# Nanobody substitutions against an AraC/XylS-type helix-turn-helix domain

The target, an HTH araC/xylS-type domain-containing protein from Actinomycetes: MQLAFRRHLDLTPMAYLRQVRLGRAHEDLLAGGGPVTSVAHRWGYAHAGRFAVDYRRAYGVPPSETLRKNT

The starting nanobody (VHH): QVQLVESGGGLVQAGGSLRLSCAASGSISSIAFRGWYRQAPGKQRELVATIYSDGGTNYADSVKGRFTISRDNAKNTVYLQMNSLKPEDTAVYYCRHVLRRGGGYLSYWGQGTQVTVSS

Folding the sequences together gives this model.
Amino acid sequence: MQLAFRRHLDLTPMAYLRQVRLGRAHEDLLAGGGPVTSVAHRWGYAHAGRFAVDYRRAYGVPPSETLRKNT
Amino acid sequence: QVQLVESGGGLVQAGGSLRLSCAASGSISSIAFRGWYRQAPGKQRELVATIYSDGGTNYADSVKGRFTISRDNAKNTVYLQMNSLKPEDTAVYYCRHVLRRGGGYLSYWGQGTQVTVSS
């Protein structure tokens, strides 16, 4: 059987890449690197709104809050 | 426990250069990023430069092309080379280390070193 079991159960390759990119964006915001729109664009989001939705889902707070608390 | 000691600050003429050092002591593992921040009188502390665990860097727009963050991991030291200094760079400069611990992050700050740029 040529299919290997994926290490990332329930994740497509694109979903995994998104998760990795969100992790990188999270650390940028923790460092105080903003504005939020620049962080979103750096990690492949054309629109800050979609970034904010994905970020809040992953981290429980809006990206602006992570940035504010770490500056 | 981690202790950070900055050095290299001082008085310098506009157009001059300084190199700040931040030596870390104690248990340094699982570094997420290290950085330099500055705070001028009456202003909020702002990010100047970040170096991430993979060696990537990021800079505030006001210092791009003039300042360079670098590291020497063997010495547990991070540097900020500051060239073409301007009076508006006058501030107390702080180094920060952020470590990944227990699924979260722990942040450590140095005591700060004064940089004064005269015109």

The site is mostly helical, comprising target V20, R24, H26, E27, D28, L30, A31, R42, W43 and N70, along with loop residue G33. The nanobody approaches it with all three CDRs and framework residues Y37 and L47. Numbering is sequential along each chain and follows no antibody scheme.

All structures and effects on binding here are computed, not measured. Each design is made from the running best, initially the starting nanobody, and compared with it. Substitutions are always in the binder.

## CDR3 and the edges of the site

What does R96S do in CDR3?

Prediction: The design is expected to be a much weaker binder. Binder R96 hydrogen-bonds to the backbone of target L30 and to target N70; with serine, no reliable complex emerges. Serine can donate a hydrogen bond, but is probably too short to reach these partners.

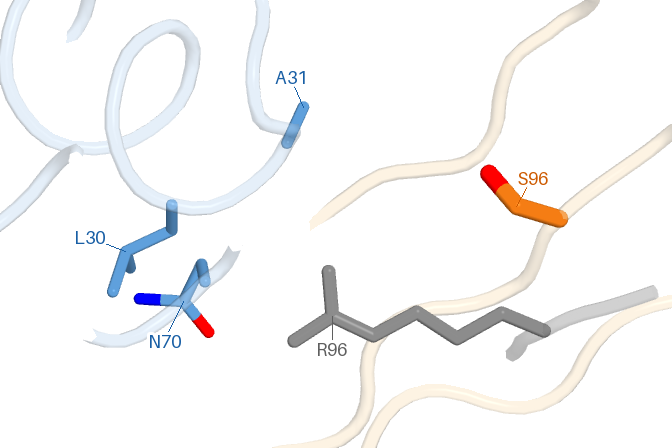
R96S near target L30, A31 and N70, with the old side chain gray, the new one orange and target residues blue. The close-ups each come from a single predicted structure, whose polar contacts are dashed; the discussion ignores those that don't recur across predictions.

How does N58D+R96I compare?

Prediction: It is predicted to bind far more weakly, with no dependable placement on the target. Binder N58, in CDR2, only grazes target G33 and R42. Isoleucine cannot make the side-chain hydrogen bonds of R96, a likely cause, although the aspartate may also contribute.

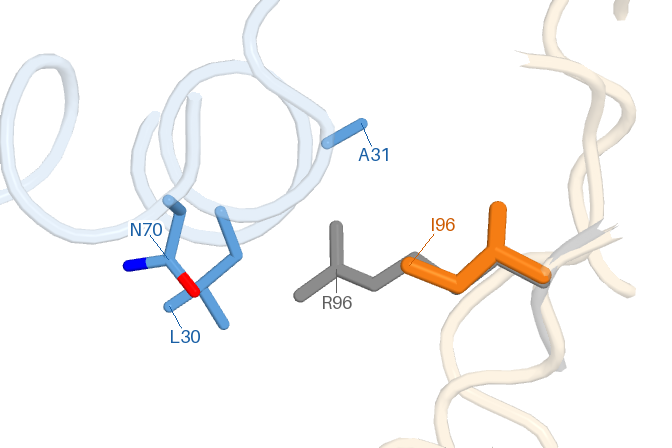
R96I, overlaid on the earlier pose, with target L30, A31 and N70.

What follows from S30G in CDR1?

Prediction: Expected binding is about the same, so the substitution is not kept. Neither serine nor glycine makes lasting contact with the target, which suggests the hydroxyl adds little.

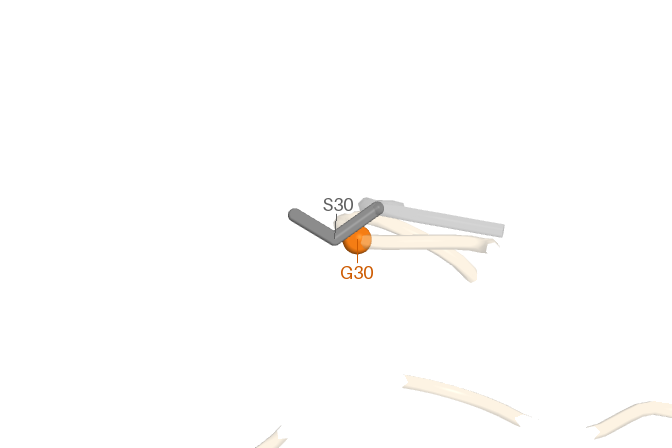
S30G, with no target residue near enough to draw.

What happens with R96L+R100Y, both in CDR3?

Prediction: A much weaker binder is expected, and its position on the target is uncertain. Leucine gives up the hydrogen bonds to target L30 and N70, while tyrosine lacks the charge for binder R100's salt bridge with target E27. The two effects cannot be separated.

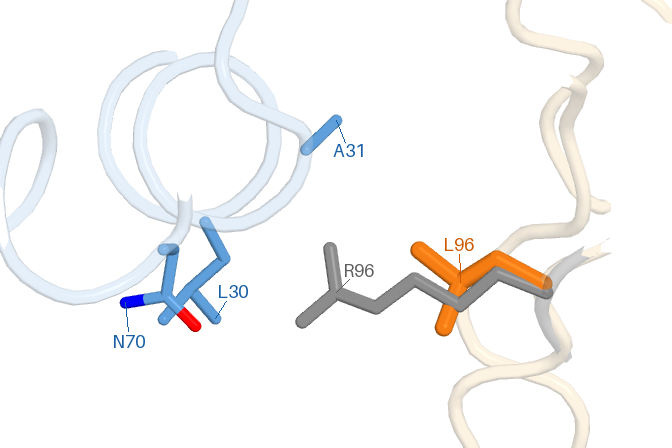
R96L, superimposed on the earlier pose, beside target L30, A31 and N70.

Does G103A change anything in CDR3?

Prediction: Predicted binding is essentially unchanged, and glycine stays. Neither residue engages the target consistently, and the loop appears to tolerate the extra methyl group.

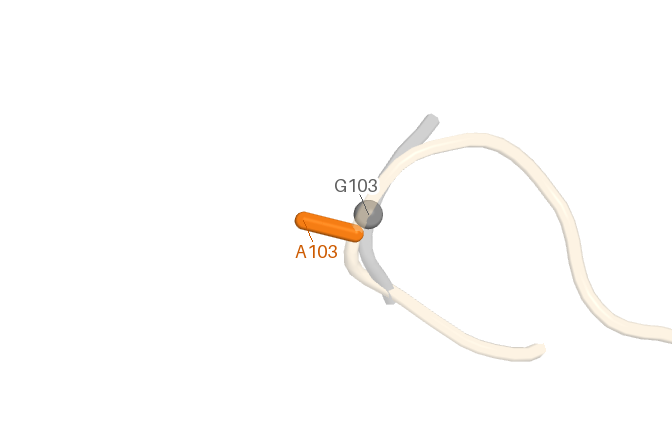
G103A, with no target residue in drawing range.

What is the effect of Y105D in CDR3?

Prediction: This design is predicted to bind more weakly. Binder Y105 lies against target H26, E27 and L30 and hydrogen-bonds to E27, whereas the variant has no trustworthy bound arrangement. Aspartate removes a broad ring and brings negative charge toward E27, and either could be responsible.

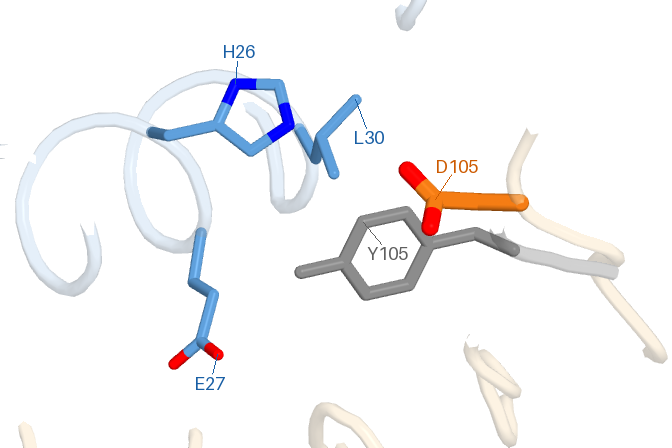
Y105D with target H26, E27 and L30.

## CDR2 and the charged patch

What does T50S do in CDR2?

Prediction: The design is expected to be a stronger binder and becomes the running best. Threonine only brushes target A31 and serine makes no regular contact, but the nanobody settles differently. Binder Y52 now also meets target R24 and W43, and the backbone of binder S53 hydrogen-bonds to target E27.

In exchange, binder Y37 stops leaning on target A31, and binder R100 and Y105 lose their salt bridge and hydrogen bond, respectively, to E27. Removing a methyl group may allow a closer fit along CDR2.

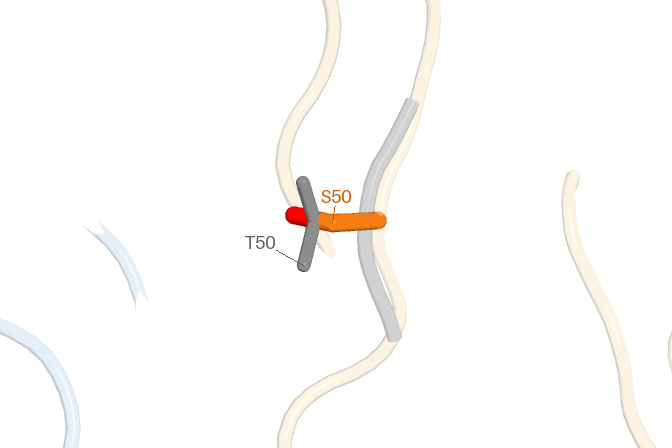
T50S, with the old binder overlaid on the new pose and no target residue close enough to show.

How does D54L+Y105L fare?

Prediction: Binding is predicted to be far weaker, and no convincing complex forms. In the running best, CDR2's D54 makes a salt bridge with target R24, while binder Y105 hydrogen-bonds to target H26 and rests against H26 and L30. Leucine offers neither charge nor a hydroxyl, so either substitution could account for the loss.

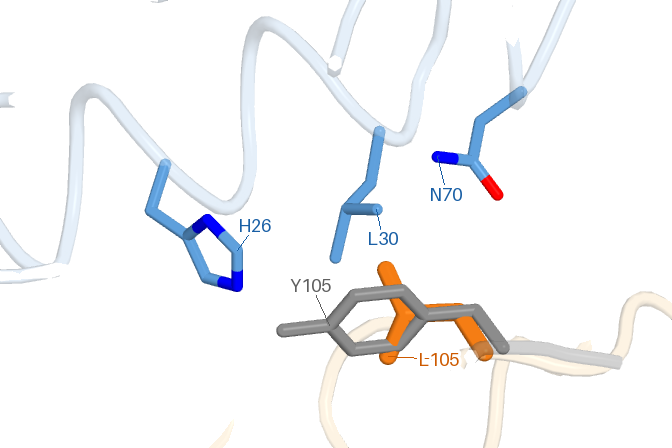
Y105L, placed on the earlier pose, with target H26, L30 and N70.

What about Y52I in CDR2?

Prediction: It is expected to be a much weaker binder, with no well-defined docking position. Binder Y52 spreads across target R24, E27, D28 and W43 and hydrogen-bonds to D28. Isoleucine is shorter, branched and nonpolar, so it probably can neither span this patch nor satisfy the carboxylate.

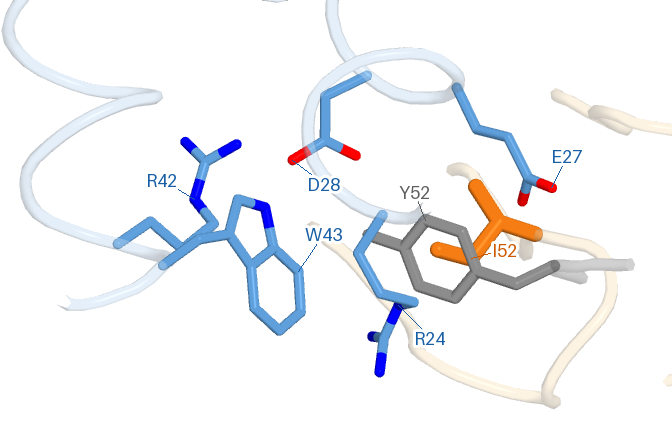
Y52I among target R24, E27, D28, R42 and W43.

What comes of S53G in CDR2?

Prediction: The variant is predicted to bind more weakly. Binder S53 hydrogen-bonds to target E27 through backbone and side chain, while glycine keeps no stable contact. The nanobody moves, recovering the binder Y37 contact with target A31 and the binder R100 salt bridge with E27, but separating binder Y52 from target W43. Serine therefore seems to help hold CDR2 in place.

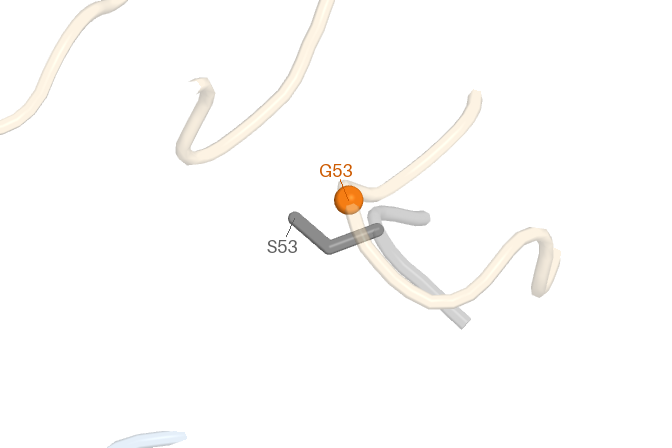
S53G, with the old binder superimposed on the new pose and no target residue near enough to draw.

What does S53F+G56N do in the same loop?

Prediction: A weaker binder is expected. Phenylalanine loses serine's hydrogen bonds to target E27, and asparagine, like glycine, only skims target R24. The nanobody repositions: binder Y37, L47 and R96 gain contacts with target A31, G32 and N70, respectively. However, binder Y52 leaves target R24 and W43, and binder Y105 loses its hydrogen bond to target H26. Losing serine is a plausible cause, though this pair does not isolate it.

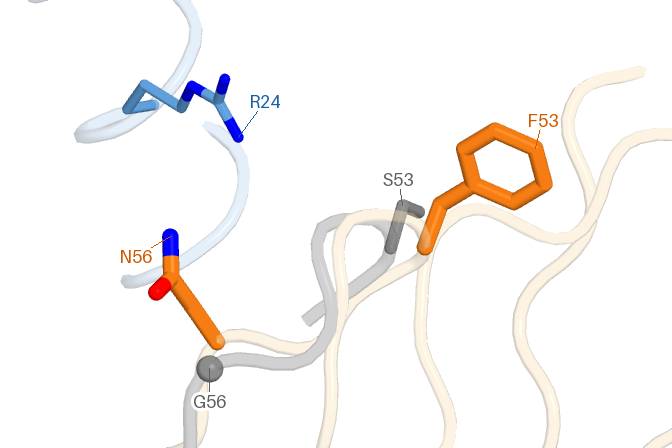
S53F+G56N near target R24, with the old binder overlaid on the new pose.

How does F33N+Y52R, spanning CDR1 and CDR2, compare?

Prediction: It is predicted to bind about as tightly as the running best and is not carried forward. Binder F33 lies against target E27, L30 and A31; asparagine keeps the A31 contact and hydrogen-bonds to the E27 backbone. Binder R52 still covers target R24, E27 and W43, and makes a salt bridge with D28 in place of tyrosine's hydrogen bond.

Binder N58 gains hydrogen bonds to target D28 and R42, as does binder R96 to target N70. Arginine's length and polar tip may let it stand in for tyrosine, at least alongside N33.

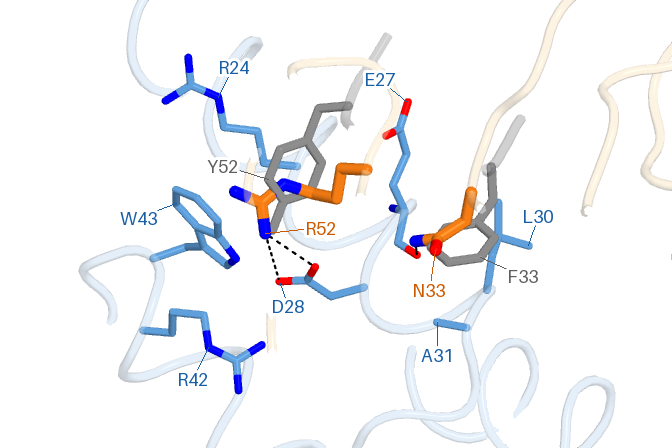
F33N+Y52R with target R24, E27, D28, L30, A31, R42 and W43.

## Around target L30 and A31

What happens with A32V+R96D?

Prediction: Much weaker binding is expected, without a reliable model of the complex. Binder A32, in CDR1, lightly touches target E27 and L30, while binder R96 hydrogen-bonds to the L30 backbone. Aspartate is short and cannot normally donate to a backbone carbonyl. That fits the other R96 variants, although the bulkier valine may also matter.

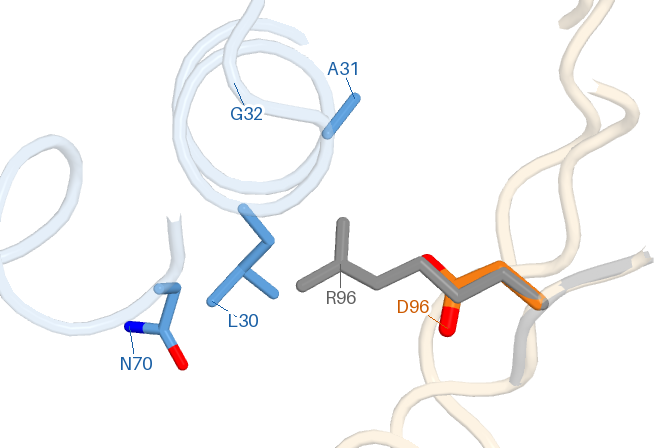
R96D, overlaid on the earlier pose, near target L30, A31, G32 and N70.

What does V98I do in CDR3?

Prediction: The design is predicted to bind much more tightly and becomes the running best. Valine hardly reaches target L30, whereas isoleucine, one carbon larger, sits against it, probably improving the hydrophobic fit. Binder D54 also comes to rest against target R24. The gain comes even though binder R96 loses its hydrogen bond to the L30 backbone and binder Y105 its packing against target H26.

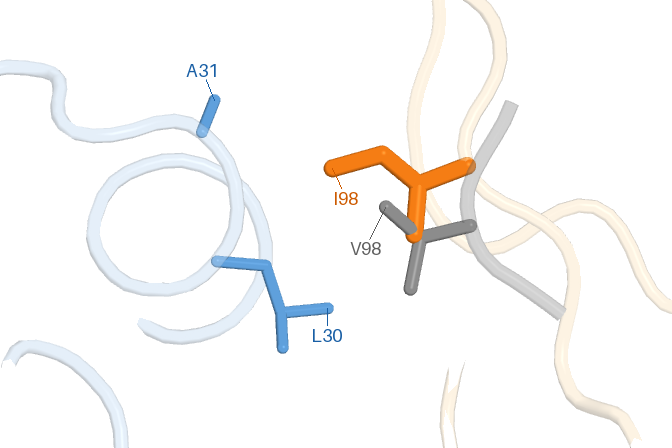
V98I beside target L30 and A31.

## CDR2 and its surroundings

What is the effect of S53T+G56F?

Prediction: This is expected to be a weaker binder. Threonine preserves serine's hydrogen bonds to target E27 and also nestles against it. Phenylalanine lies on target R24 and W43, where glycine only grazes R24, but binder D54 no longer rests against R24. The ring may crowd D54, though neither substitution is tested alone.

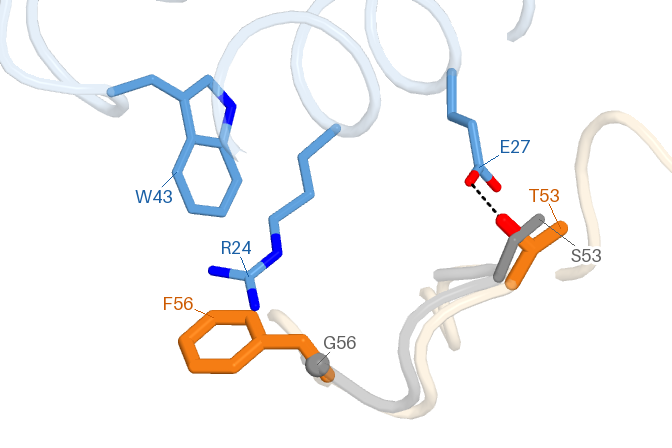
S53T+G56F with target R24, E27 and W43.

What follows from I28T+I51L?

Prediction: The pair is predicted to bind more tightly, giving a new running best. Binder position 28, in CDR1, has no consistent target contact before or after, and CDR2's position 51 loses a faint touch on target E27. Elsewhere, binder I98 extends its contact to target A31, and binder Y105 again lies against target H26. The effect appears indirect and cannot be assigned to either substitution.

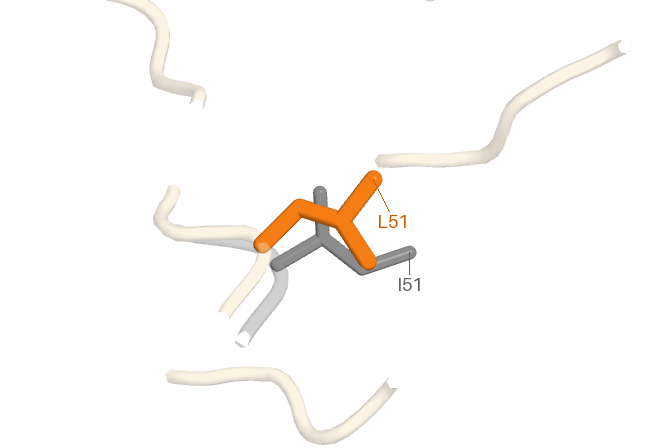
I51L, with no target residue close enough to show.

How does Y52T fare?

Prediction: A far weaker binder is expected, with no credible bound position. Threonine retains a hydroxyl, but probably holds it too near the backbone to reach target D28 or to replace tyrosine's coverage of R24, E27 and W43. Together with Y52I, this suggests that reach matters here.

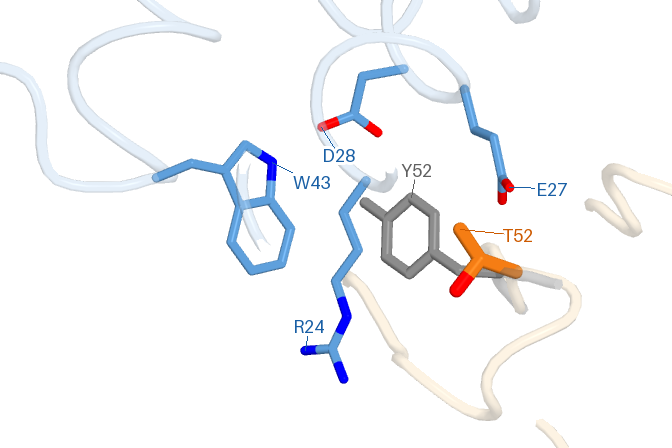
Y52T, superimposed on the earlier pose, with target R24, E27, D28 and W43.

What does G56I do in CDR2?

Prediction: It is predicted to bind more weakly, so glycine is retained. Isoleucine presses against target R24, which glycine only brushes, so the contacts do not explain the decline. The loop may need glycine's small size or backbone freedom, which would also fit the designs containing G56N and G56F.

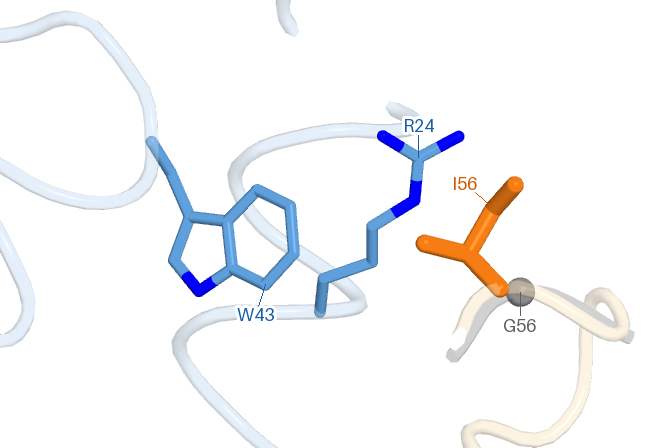
G56I near target R24 and W43.

## What this target wants from a binder

The best design overall carries I28T+T50S+I51L+V98I. It has a confidently modelled interface and is expected to be a much stronger binder than the starting nanobody.

Its sequence: QVQLVESGGGLVQAGGSLRLSCAASGSTSSIAFRGWYRQAPGKQRELVASLYSDGGTNYADSVKGRFTISRDNAKNTVYLQMNSLKPEDTAVYYCRHILRRGGGYLSYWGQGTQVTVSS

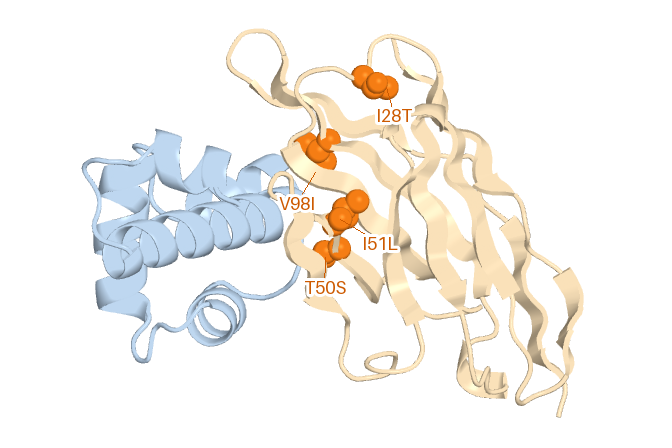
The whole final complex, with the target pale blue, the binder pale orange and side chains that differ from the start as orange spheres.

On the charged patch, the predictions favor a long side chain with a polar tip at binder position 52, spanning target R24, E27, D28 and W43. Tyrosine serves, and arginine is comparable when paired with F33N. Binder S53 supplies a small hydroxyl side chain for target E27, and binder D54 a negative charge for target R24.

Around target L30 and A31, they favor hydrophobic cover from binder I98, supported by F33 against target E27 and A31 and by Y105 against target H26 and L30. Arginine is preferred at binder position 96; in the final design, both it and binder Y37 hydrogen-bond to the A31 backbone. Binder S50 and the T28/L51 pair seem to help indirectly.

The predictions argue against short replacements at binder positions 52 and 96, glycine at 53, aspartate at 105 and added bulk at 56, even where that bulk creates new contact with the target.